# Substitutions in a minibinder against a DUF2384 domain-containing protein

The target is a DUF2384 domain-containing protein from Rhodohalobacter sp. SW132.

Target sequence: MLMSEYPSNNIFRDAGVAYVSQNEAEKVKMVRAGLLKESIEKLSEITSISVKDLVTVLPVSERQFNRYDSNTRLKKDLSEHVLIIADVLLKGTDVFGSPEKFKTWVFTPNTALGSEKPFTLLDTSFGAALVTDLLGRIEHGVYS

Starting binder: MSEEEKKEKRKKELFELKLALSQQRLKVRKSAFLNSLAFSNLMQDRKENGEGKDKEKTKELRRAKKETDEAFEKASEELLAKIEAVEELMKQ

Structure prediction before any mutation:
Amino acid sequence: MLMSEYPSNNIFRDAGVAYVSQNEAEKVKMVRAGLLKESIEKLSEITSISVKDLVTVLPVSERQFNRYDSNTRLKKDLSEHVLIIADVLLKGTDVFGSPEKFKTWVFTPNTALGSEKPFTLLDTSFGAALVTDLLGRIEHGVYS
Amino acid sequence: MSEEEKKEKRKKELFELKLALSQQRLKVRKSAFLNSLAFSNLMQDRKENGEGKDKEKTKELRRAKKETDEAFEKASEELLAKIEAVEELMKQ
């Protein structure tokens, strides 16, 4: 499916409701147990965003992150934020049709966000919600 | 209904179905990602705890894995159904 097709007239009501994740219960359990550091490495692979860049929006210092082994269990707040940004980054990859196109967009200052890079807003759940909303608008052709 | 109206209606139906297909692909990708994480968590727990060391943690990880298996399987079945629907509409 080519997401770049911009509809002139469609109904996104169900898409908005369906976007509310059905996996929230699983996320709660996984966050309480603690994700592994390799979760960030896997996210980097599927989004083509470097681990170094991902760490800049996660609640962990680069120094401490580099001390972790791949099997290190992450603290609850870090585990939760990994899943928050994963939802946004996976959506963005789909909306733009490739990791490379999304990567260019997410790291480019955006007028709709006060000339901030969308990526830098991912350091809070509020910023993640703003980026998610903008991706939804792009997907539904509001800007075409 | 005129022929022009029939063509326009079909274009709208195909577009809406393709959008639903794309959204279902995202659900599959998200559920696959979560399933992969749940599997790794459970495998690491088995290395750390062995049988019986922390039974509550192991139970939670098994439940998470099972739930992500079911979510991934359901999302994948719905994706296949939508692919078939798009292909069928395109034959017209």

All structures and binding outcomes described here were predicted, not measured.

## Ser36Asn

The Ser36Asn variant was predicted to perform far worse against the target than the starting design, which remained the current lead. Ser36, in the binder's first helix, had hydrogen-bonded to target Lys42, with the backbone also taking part. The variant could not be placed reliably on the target. The bulkier asparagine may not have fitted the geometry that a short hydroxyl side chain allowed.

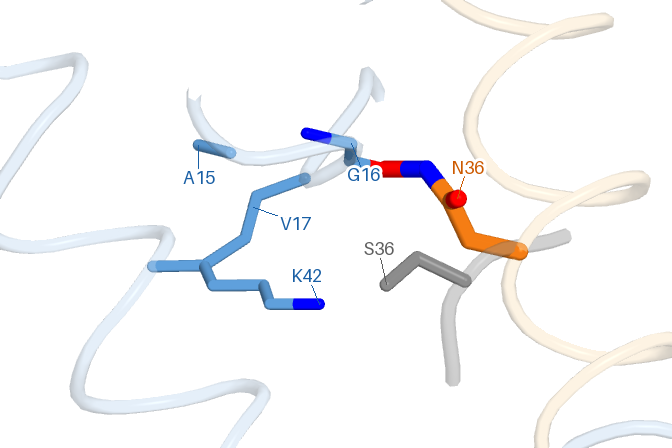
Ser36Asn near target Ala15, Gly16, Val17 and Lys42, with the old side chain gray, the new one orange and target residues blue. Throughout, dashed lines are the polar contacts of just the one model drawn; the text follows the consensus of the predictions, so the two can differ.

## Leu26Lys, Ser31Thr and Glu60Lys

Predicted binding deteriorated sharply with Leu26Lys, Ser31Thr and Glu60Lys, and no dependable binding mode emerged. Binder Leu26 had rested against target Leu90, Lys91 and Asp94, so lysine risked placing a charge beside both a hydrocarbon side chain and another lysine. Ser31 had no lasting contact, and Glu60 only grazed target Lys29. This variant could not separate the three effects, and it was dropped.

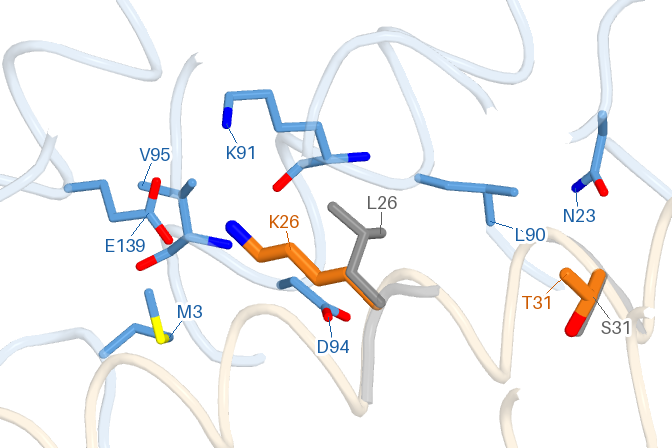
Leu26Lys and Ser31Thr, overlaid on the earlier pose, with target residues including Leu90, Lys91 and Asp94.

## Glu60Lys

Glu60Lys alone was predicted to make the binder hold the target much less tightly, again leaving its placement uncertain. Reversing this charge in the second helix may have turned attraction to target Lys29 into repulsion, although so marginal a contact hardly explains the size of the loss. The substitution was discarded, and could by itself have accounted for the preceding result.

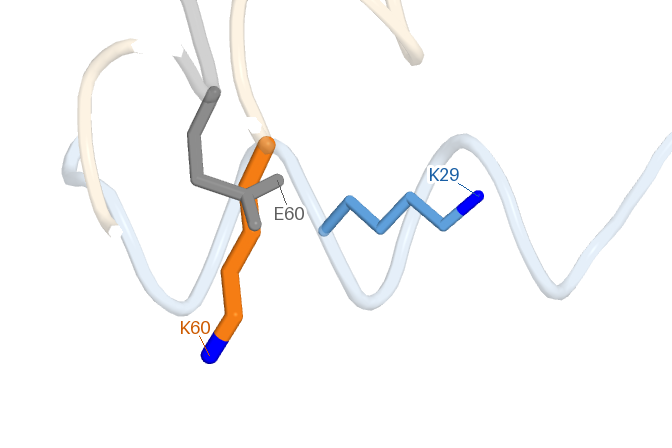
Glu60Lys beside target Lys29.

## Phe33Leu

For Phe33Leu, the prediction was binding greatly weakened relative to the current lead. Binder Phe33 had sat among target Leu43, Ile46, Ala86, Leu90 and Lys42, a largely nonpolar helical surface. With leucine, the model found no trustworthy complex. Hydrophobicity alone was evidently insufficient, perhaps because the site needed the breadth of an aromatic ring. Phenylalanine was retained.

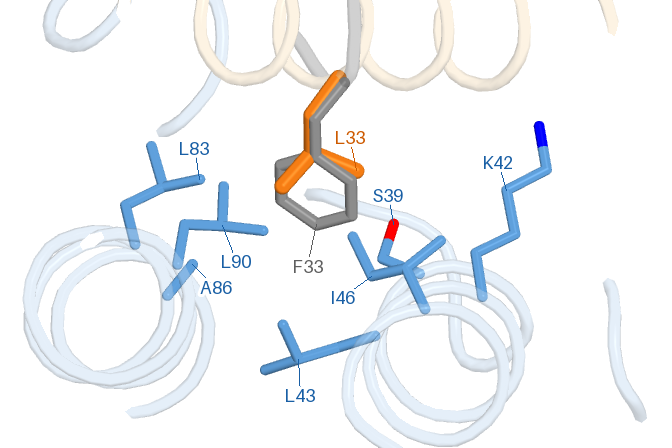
Phe33Leu, overlaid on the earlier pose, among target residues including Lys42, Leu43, Ile46, Ala86 and Leu90.

## Leu17Phe, Lys18Gln and Gln44Glu

Predicted affinity after Leu17Phe, Lys18Gln and Gln44Glu was essentially unchanged. The binder shifted, and Phe17 reached target Phe12, where leucine had made no stable contact. Position 18 stayed out of the interface. Glu44 preserved the glutamine's packing against target Leu36 and Asn71 and added a hydrogen bond to Asn71. These new contacts brought no net advantage, and the starting design stayed the current lead.

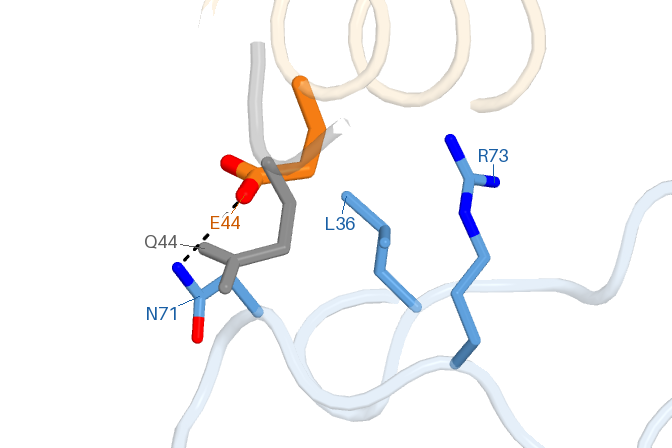
Gln44Glu with target Leu36, Asn71 and Arg73.

## Lys30Tyr

The Lys30Tyr variant was predicted to perform worse than the current lead and was not kept. Binder Lys30 had lain against target Asp87, and its replacement left the binding mode unresolved. Although no salt bridge had been assigned, a flexible, positive side chain plausibly suited this acidic neighbor better than a rigid ring did.

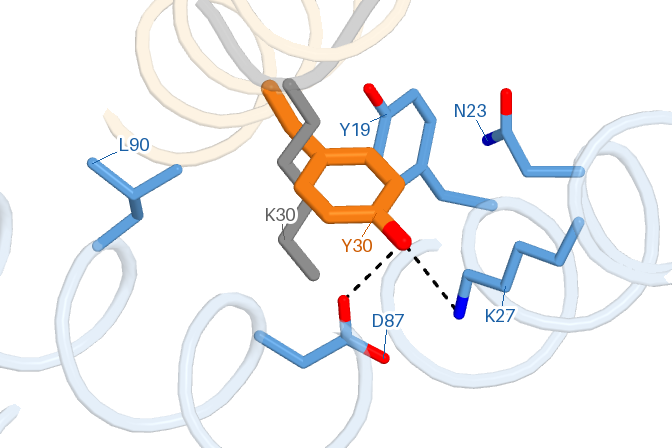
Lys30Tyr with target residues including Lys27, Asp87 and Leu90.

## Phe33Arg

With Phe33Arg, modelled binding deteriorated severely, and no convincing complex formed. Arginine would have brought a charge to the nonpolar surface around target Leu43, Ile46 and Leu90, close to the positive Lys42. Since leucine had also fared badly, the site appeared to favor phenylalanine's shape as well as its hydrophobicity, and the ring stayed.

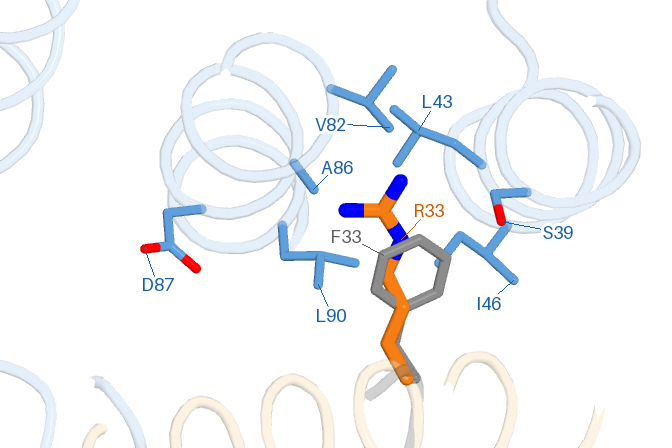
Phe33Arg, overlaid on the earlier pose, among target residues including Leu43, Ile46, Ala86 and Leu90.

## Asn41Gln

Asn41Gln was predicted to make the binder grip the target much more tightly, and this variant became the current lead. Asn41, in the first helix, had hydrogen-bonded to target Arg73. In a shifted pose, Gln41 instead bonded to the backbone of target Met30 and Gly34 and nestled against Met30 and Leu35. Binder Ala38 also gained contact with Met30.

The extra methylene probably let the amide reach those backbone groups while supplying some nonpolar packing. Backbone partners are generally less mobile than an exposed arginine side chain, which may have made them better anchors.

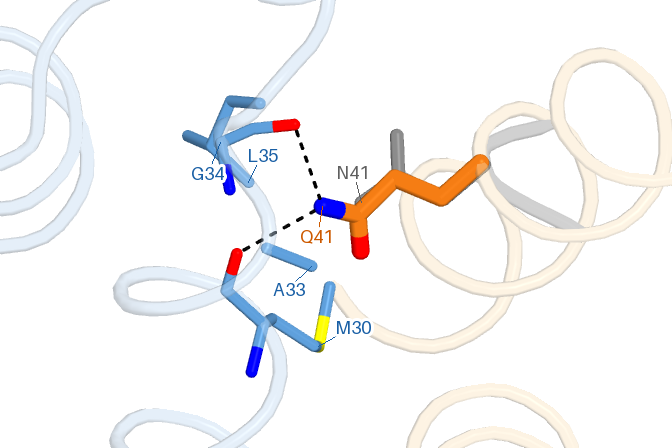
Asn41Gln, with the old binder overlaid on the new pose, beside target Met30, Ala33, Gly34 and Leu35.

## Gln41Trp

The prediction for Gln41Trp was much weaker binding than that of the current lead, so glutamine was kept. Tryptophan still touched target Met30 and bonded to the Gly34 backbone, but lost the Met30 hydrogen bond and the Leu35 packing. Binder Leu34, Ala38 and Leu61 also parted from target Leu83, Met30 and Ala33, respectively. The site seemed to need reach without bulk, with asparagine too short and tryptophan too large.

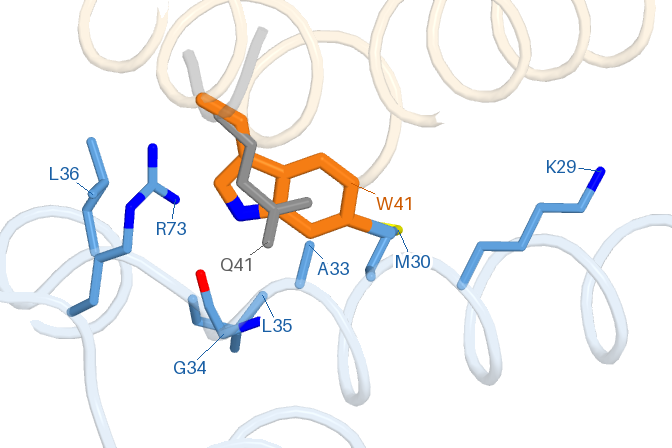
Gln41Trp with target residues including Met30, Gly34 and Leu35.

## Phe33Leu, Asp45Phe and Leu61Val

Computed affinity after Phe33Leu, Asp45Phe and Leu61Val was greatly reduced, and the variant was set aside without a credible docking position. Besides shrinking binder Phe33, it removed an acid at the fringe of target Arg73 and shortened a side chain that had met target Ala33. Phe33Leu had been damaging alone in the starting design, making it a likely contributor, while the other effects remained unknown.

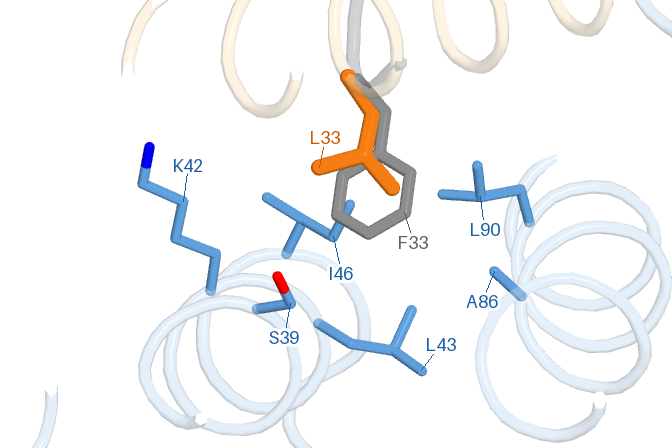
Phe33Leu, overlaid on the earlier pose, with target residues including Leu43, Ile46, Ala86 and Leu90.

## Leu26Arg, Lys30Gln and Glu73Asp

The variant with Leu26Arg, Lys30Gln and Glu73Asp was predicted to perform far worse than the current lead and was dropped. Binder Arg26 formed a salt bridge with target Glu139, but gave up the leucine's contact with Leu90 and brought its charge near Lys91. Gln30 lay against target Leu90 instead of Asp87, while binder position 73 stayed clear of the interface. The new salt bridge did not rescue the combination, whose loss could not be assigned to one substitution.

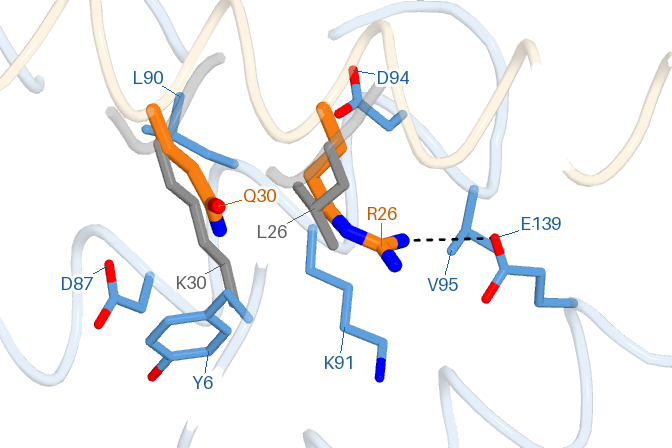
Leu26Arg and Lys30Gln with target residues including Asp87, Leu90, Lys91 and Glu139.

## Lys59Glu

Predicted binding held steady with Lys59Glu, and the current lead was unchanged. Neither side chain at this second-helix position made lasting contact with the target. A charge reversal was thus tolerated immediately beside binder position 60, where the opposite reversal had been costly.

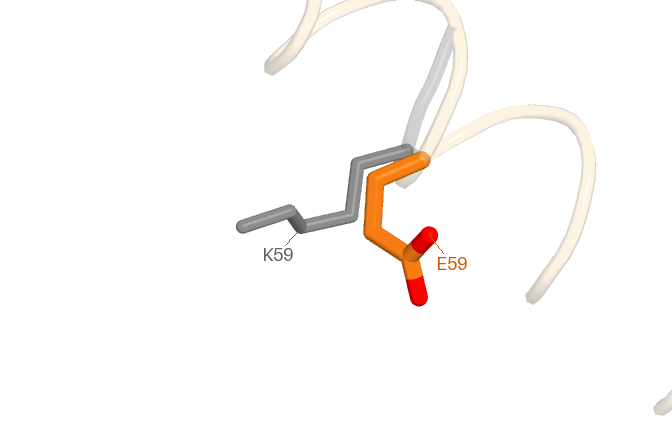
Lys59Glu, with no target residue near enough to be drawn.

## Lys59Glu, Lys66Phe and Glu67Asp

Together, Lys59Glu, Lys66Phe and Glu67Asp were predicted to make the binder hold much more tightly, and all three were carried into the current lead. None of the new side chains contacted the target consistently. Binder Glu67 had formed a salt bridge with target Lys29 but also pressed against the like-charged Glu26, and the shorter aspartate did neither.

The pose shifted. Binder Arg25 gained a salt bridge with target Asp94, Leu19 met His140, and Val28 met Tyr6. Binder Lys57 escaped the positive charge of target Arg73, although Phe15 and Ser22 lost contacts with the target's C-terminus. Relieved repulsion and a better overall fit may explain the gain. Lys59Glu had been neutral alone, pointing to the other substitutions or to the combination.

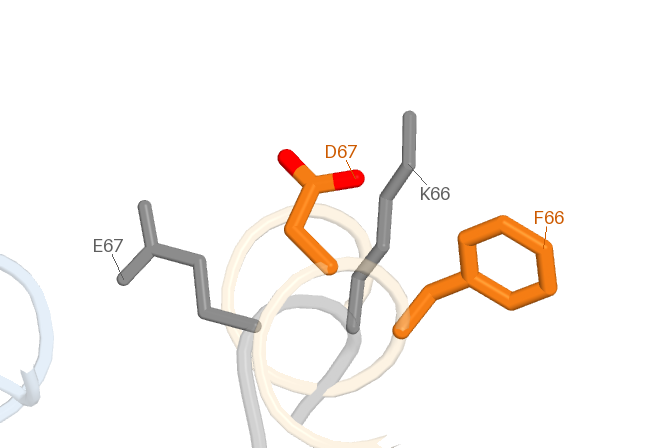
Glu67Asp and Lys66Phe, with the old binder overlaid on the new pose and no target residue near enough to be drawn.

## Glu8Gln, Arg29Gln and Phe72Met

Binding with Glu8Gln, Arg29Gln and Phe72Met was predicted to be greatly weakened, and the current lead stood. Binder Arg29 had formed a salt bridge with target Asp94 and hydrogen bonds to Thr93 and the Leu90 backbone. The shorter, neutral glutamine merely brushed Leu90 and Asp94. Met72 lost the ring's contact with target Pro7, position 8 remained uninvolved, and the binder moved. Either lost interaction could have contributed.

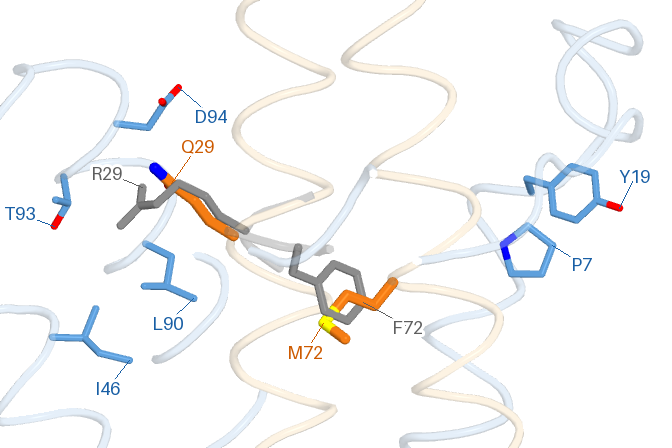
Arg29Gln and Phe72Met with target residues including Pro7, Leu90, Thr93 and Asp94.

## Lys12Glu, Phe39Asn and Ala64Thr

Predicted affinity after Lys12Glu, Phe39Asn and Ala64Thr was reduced, so none was kept. Binder Ala64 had rested on target Phe12, and Phe39 had skimmed the same ring. In the altered pose, Thr64 met target Met30 instead, and Asn39, like binder position 12, had no persistent contact. Binder Lys57 again approached target Arg73. More polar residues may have suited the Phe12 surface less well, though no single effect was isolated.

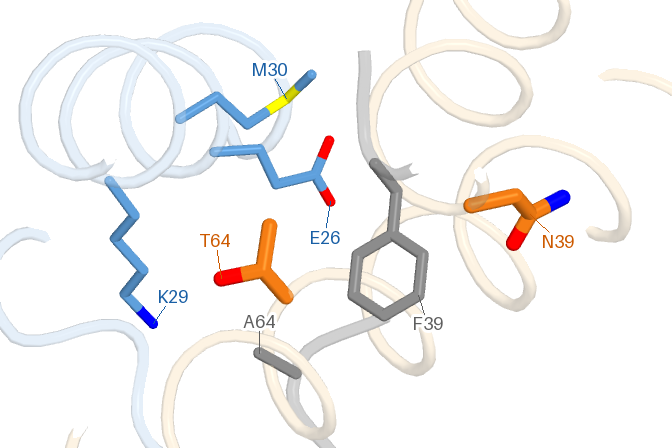
Ala64Thr and Phe39Asn, with the old binder overlaid on the new pose, near target Glu26, Lys29 and Met30.

## Leu34Ile, Asn35Met and Gln44Glu

The variant with Leu34Ile, Asn35Met and Gln44Glu was predicted to perform far worse than the current lead and was discarded. Binder Leu34 had touched target Val20 and Leu83, whereas isoleucine, which branches nearer the backbone, met Lys27 and Met30. Met35 lost the asparagine's contact with target Tyr19, and the shifted pose broke the salt bridge from binder Arg25 to target Asp94. Glu44 kept its Leu36 and Asn71 contacts and had appeared in a neutral variant, making positions 34 and 35 the likelier causes.

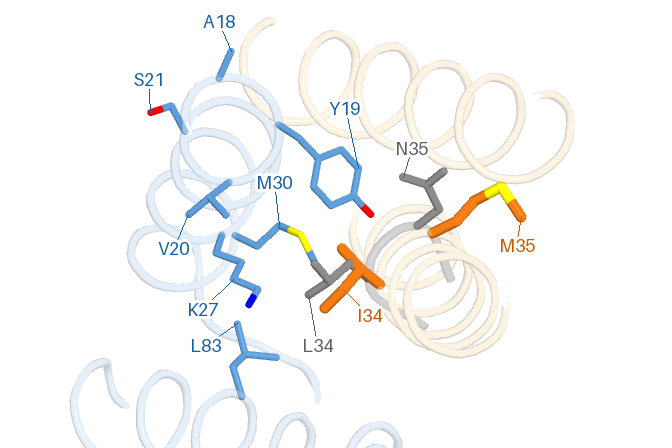
Leu34Ile and Asn35Met with target residues including Tyr19, Val20, Lys27, Met30 and Leu83.

## Arg25Asn

Modelled binding deteriorated markedly with Arg25Asn, and arginine was retained. The salt bridge to target Asp94 gave way to a neutral hydrogen bond. As the binder moved, its Phe15, Val28 and Leu42 lost contact with target His140, Tyr6 and Val17, respectively. This single substitution suggested that arginine's charge and reach helped hold the wider arrangement in place.

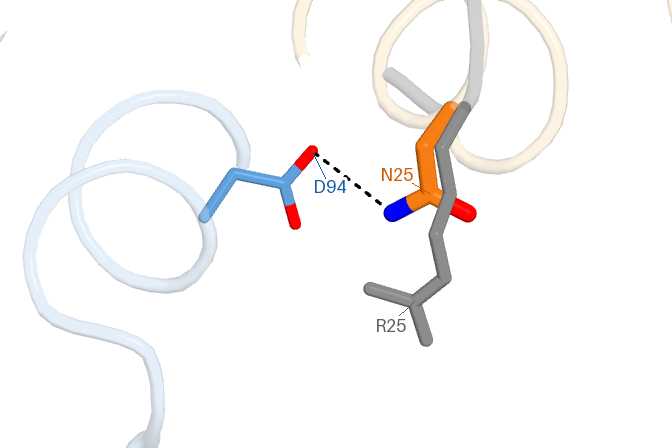
Arg25Asn beside target Asp94.

## Ala64Gly, Ala75Gly and Leu79His

Ala64Gly, Ala75Gly and Leu79His were predicted to loosen the binder's hold greatly, and the current lead stayed. The glycines removed methyl groups that had touched target Phe12 and Tyr6, leaving only a glancing contact between Gly75 and target Ile11. Position 79 did not engage the target before or after. The pose changed, and binder Arg25 lost its salt bridge. Glycine's low helix propensity may have compounded the lost packing by destabilizing the second helix.

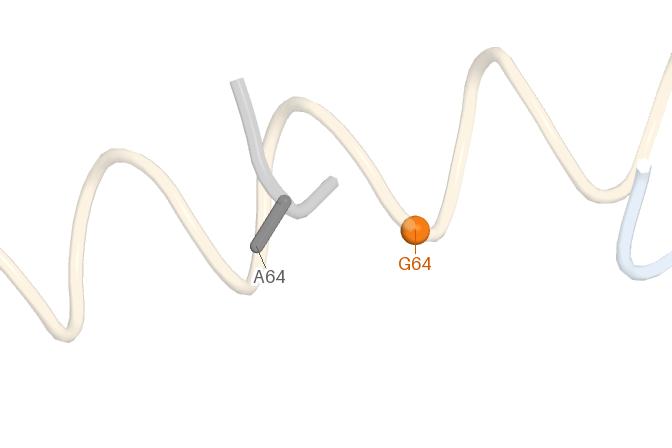
Ala64Gly, with the old binder overlaid on the new pose and no target residue near enough to be drawn.

## The resulting design

The best design overall carried Asn41Gln, Lys59Glu, Lys66Phe and Glu67Asp. It was predicted to bind far better than the starting design, with a confidently modelled interface.

Final binder: MSEEEKKEKRKKELFELKLALSQQRLKVRKSAFLNSLAFSQLMQDRKENGEGKDKEKTEELRRAKFDTDEAFEKASEELLAKIEAVEELMKQ

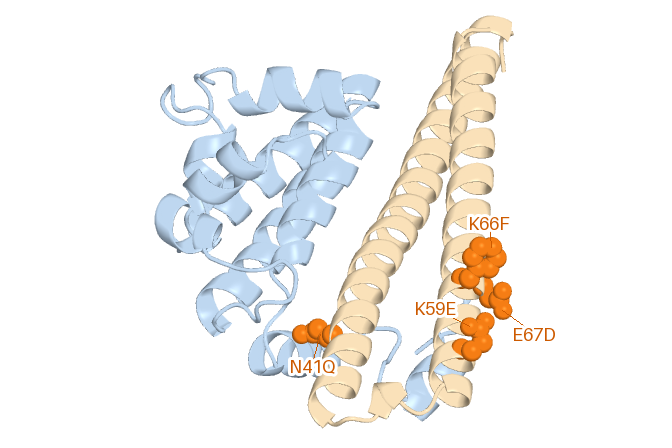
The final complex, with the target pale blue, the binder pale orange and side chains that differ from the start as orange spheres.

## What the target wants from a binder

The predictions favored an interface carried chiefly by the first helix. Single substitutions supported an aromatic ring at binder position 33 against target Leu43, Ile46 and Ala86, a small hydroxyl at 36 for Lys42, and glutamine at 41 for the Met30 and Gly34 backbone. They also supported arginine at 25 for target Asp94 and lysine at 30 beside Asp87.

Combined variants suggested keeping binder Arg29 for target Asp94, leucines at 26 and 34 for nonpolar packing, and Asn35 against target Tyr19. In the second helix, they pointed to Ala64, Phe72 and Ala75 against target Phe12, Pro7 and Tyr6. Phe66 and Asp67 were favored only as part of a group.

The predictions disfavored a smaller or charged residue at binder position 33, bulk at 41 and lysine at 60. Less certainly, they argued against positive charge at 26, glycines in the second helix, and like charges near target Glu26 or Arg73. A new contact did not by itself signal better predicted binding, especially when established contacts were lost with it.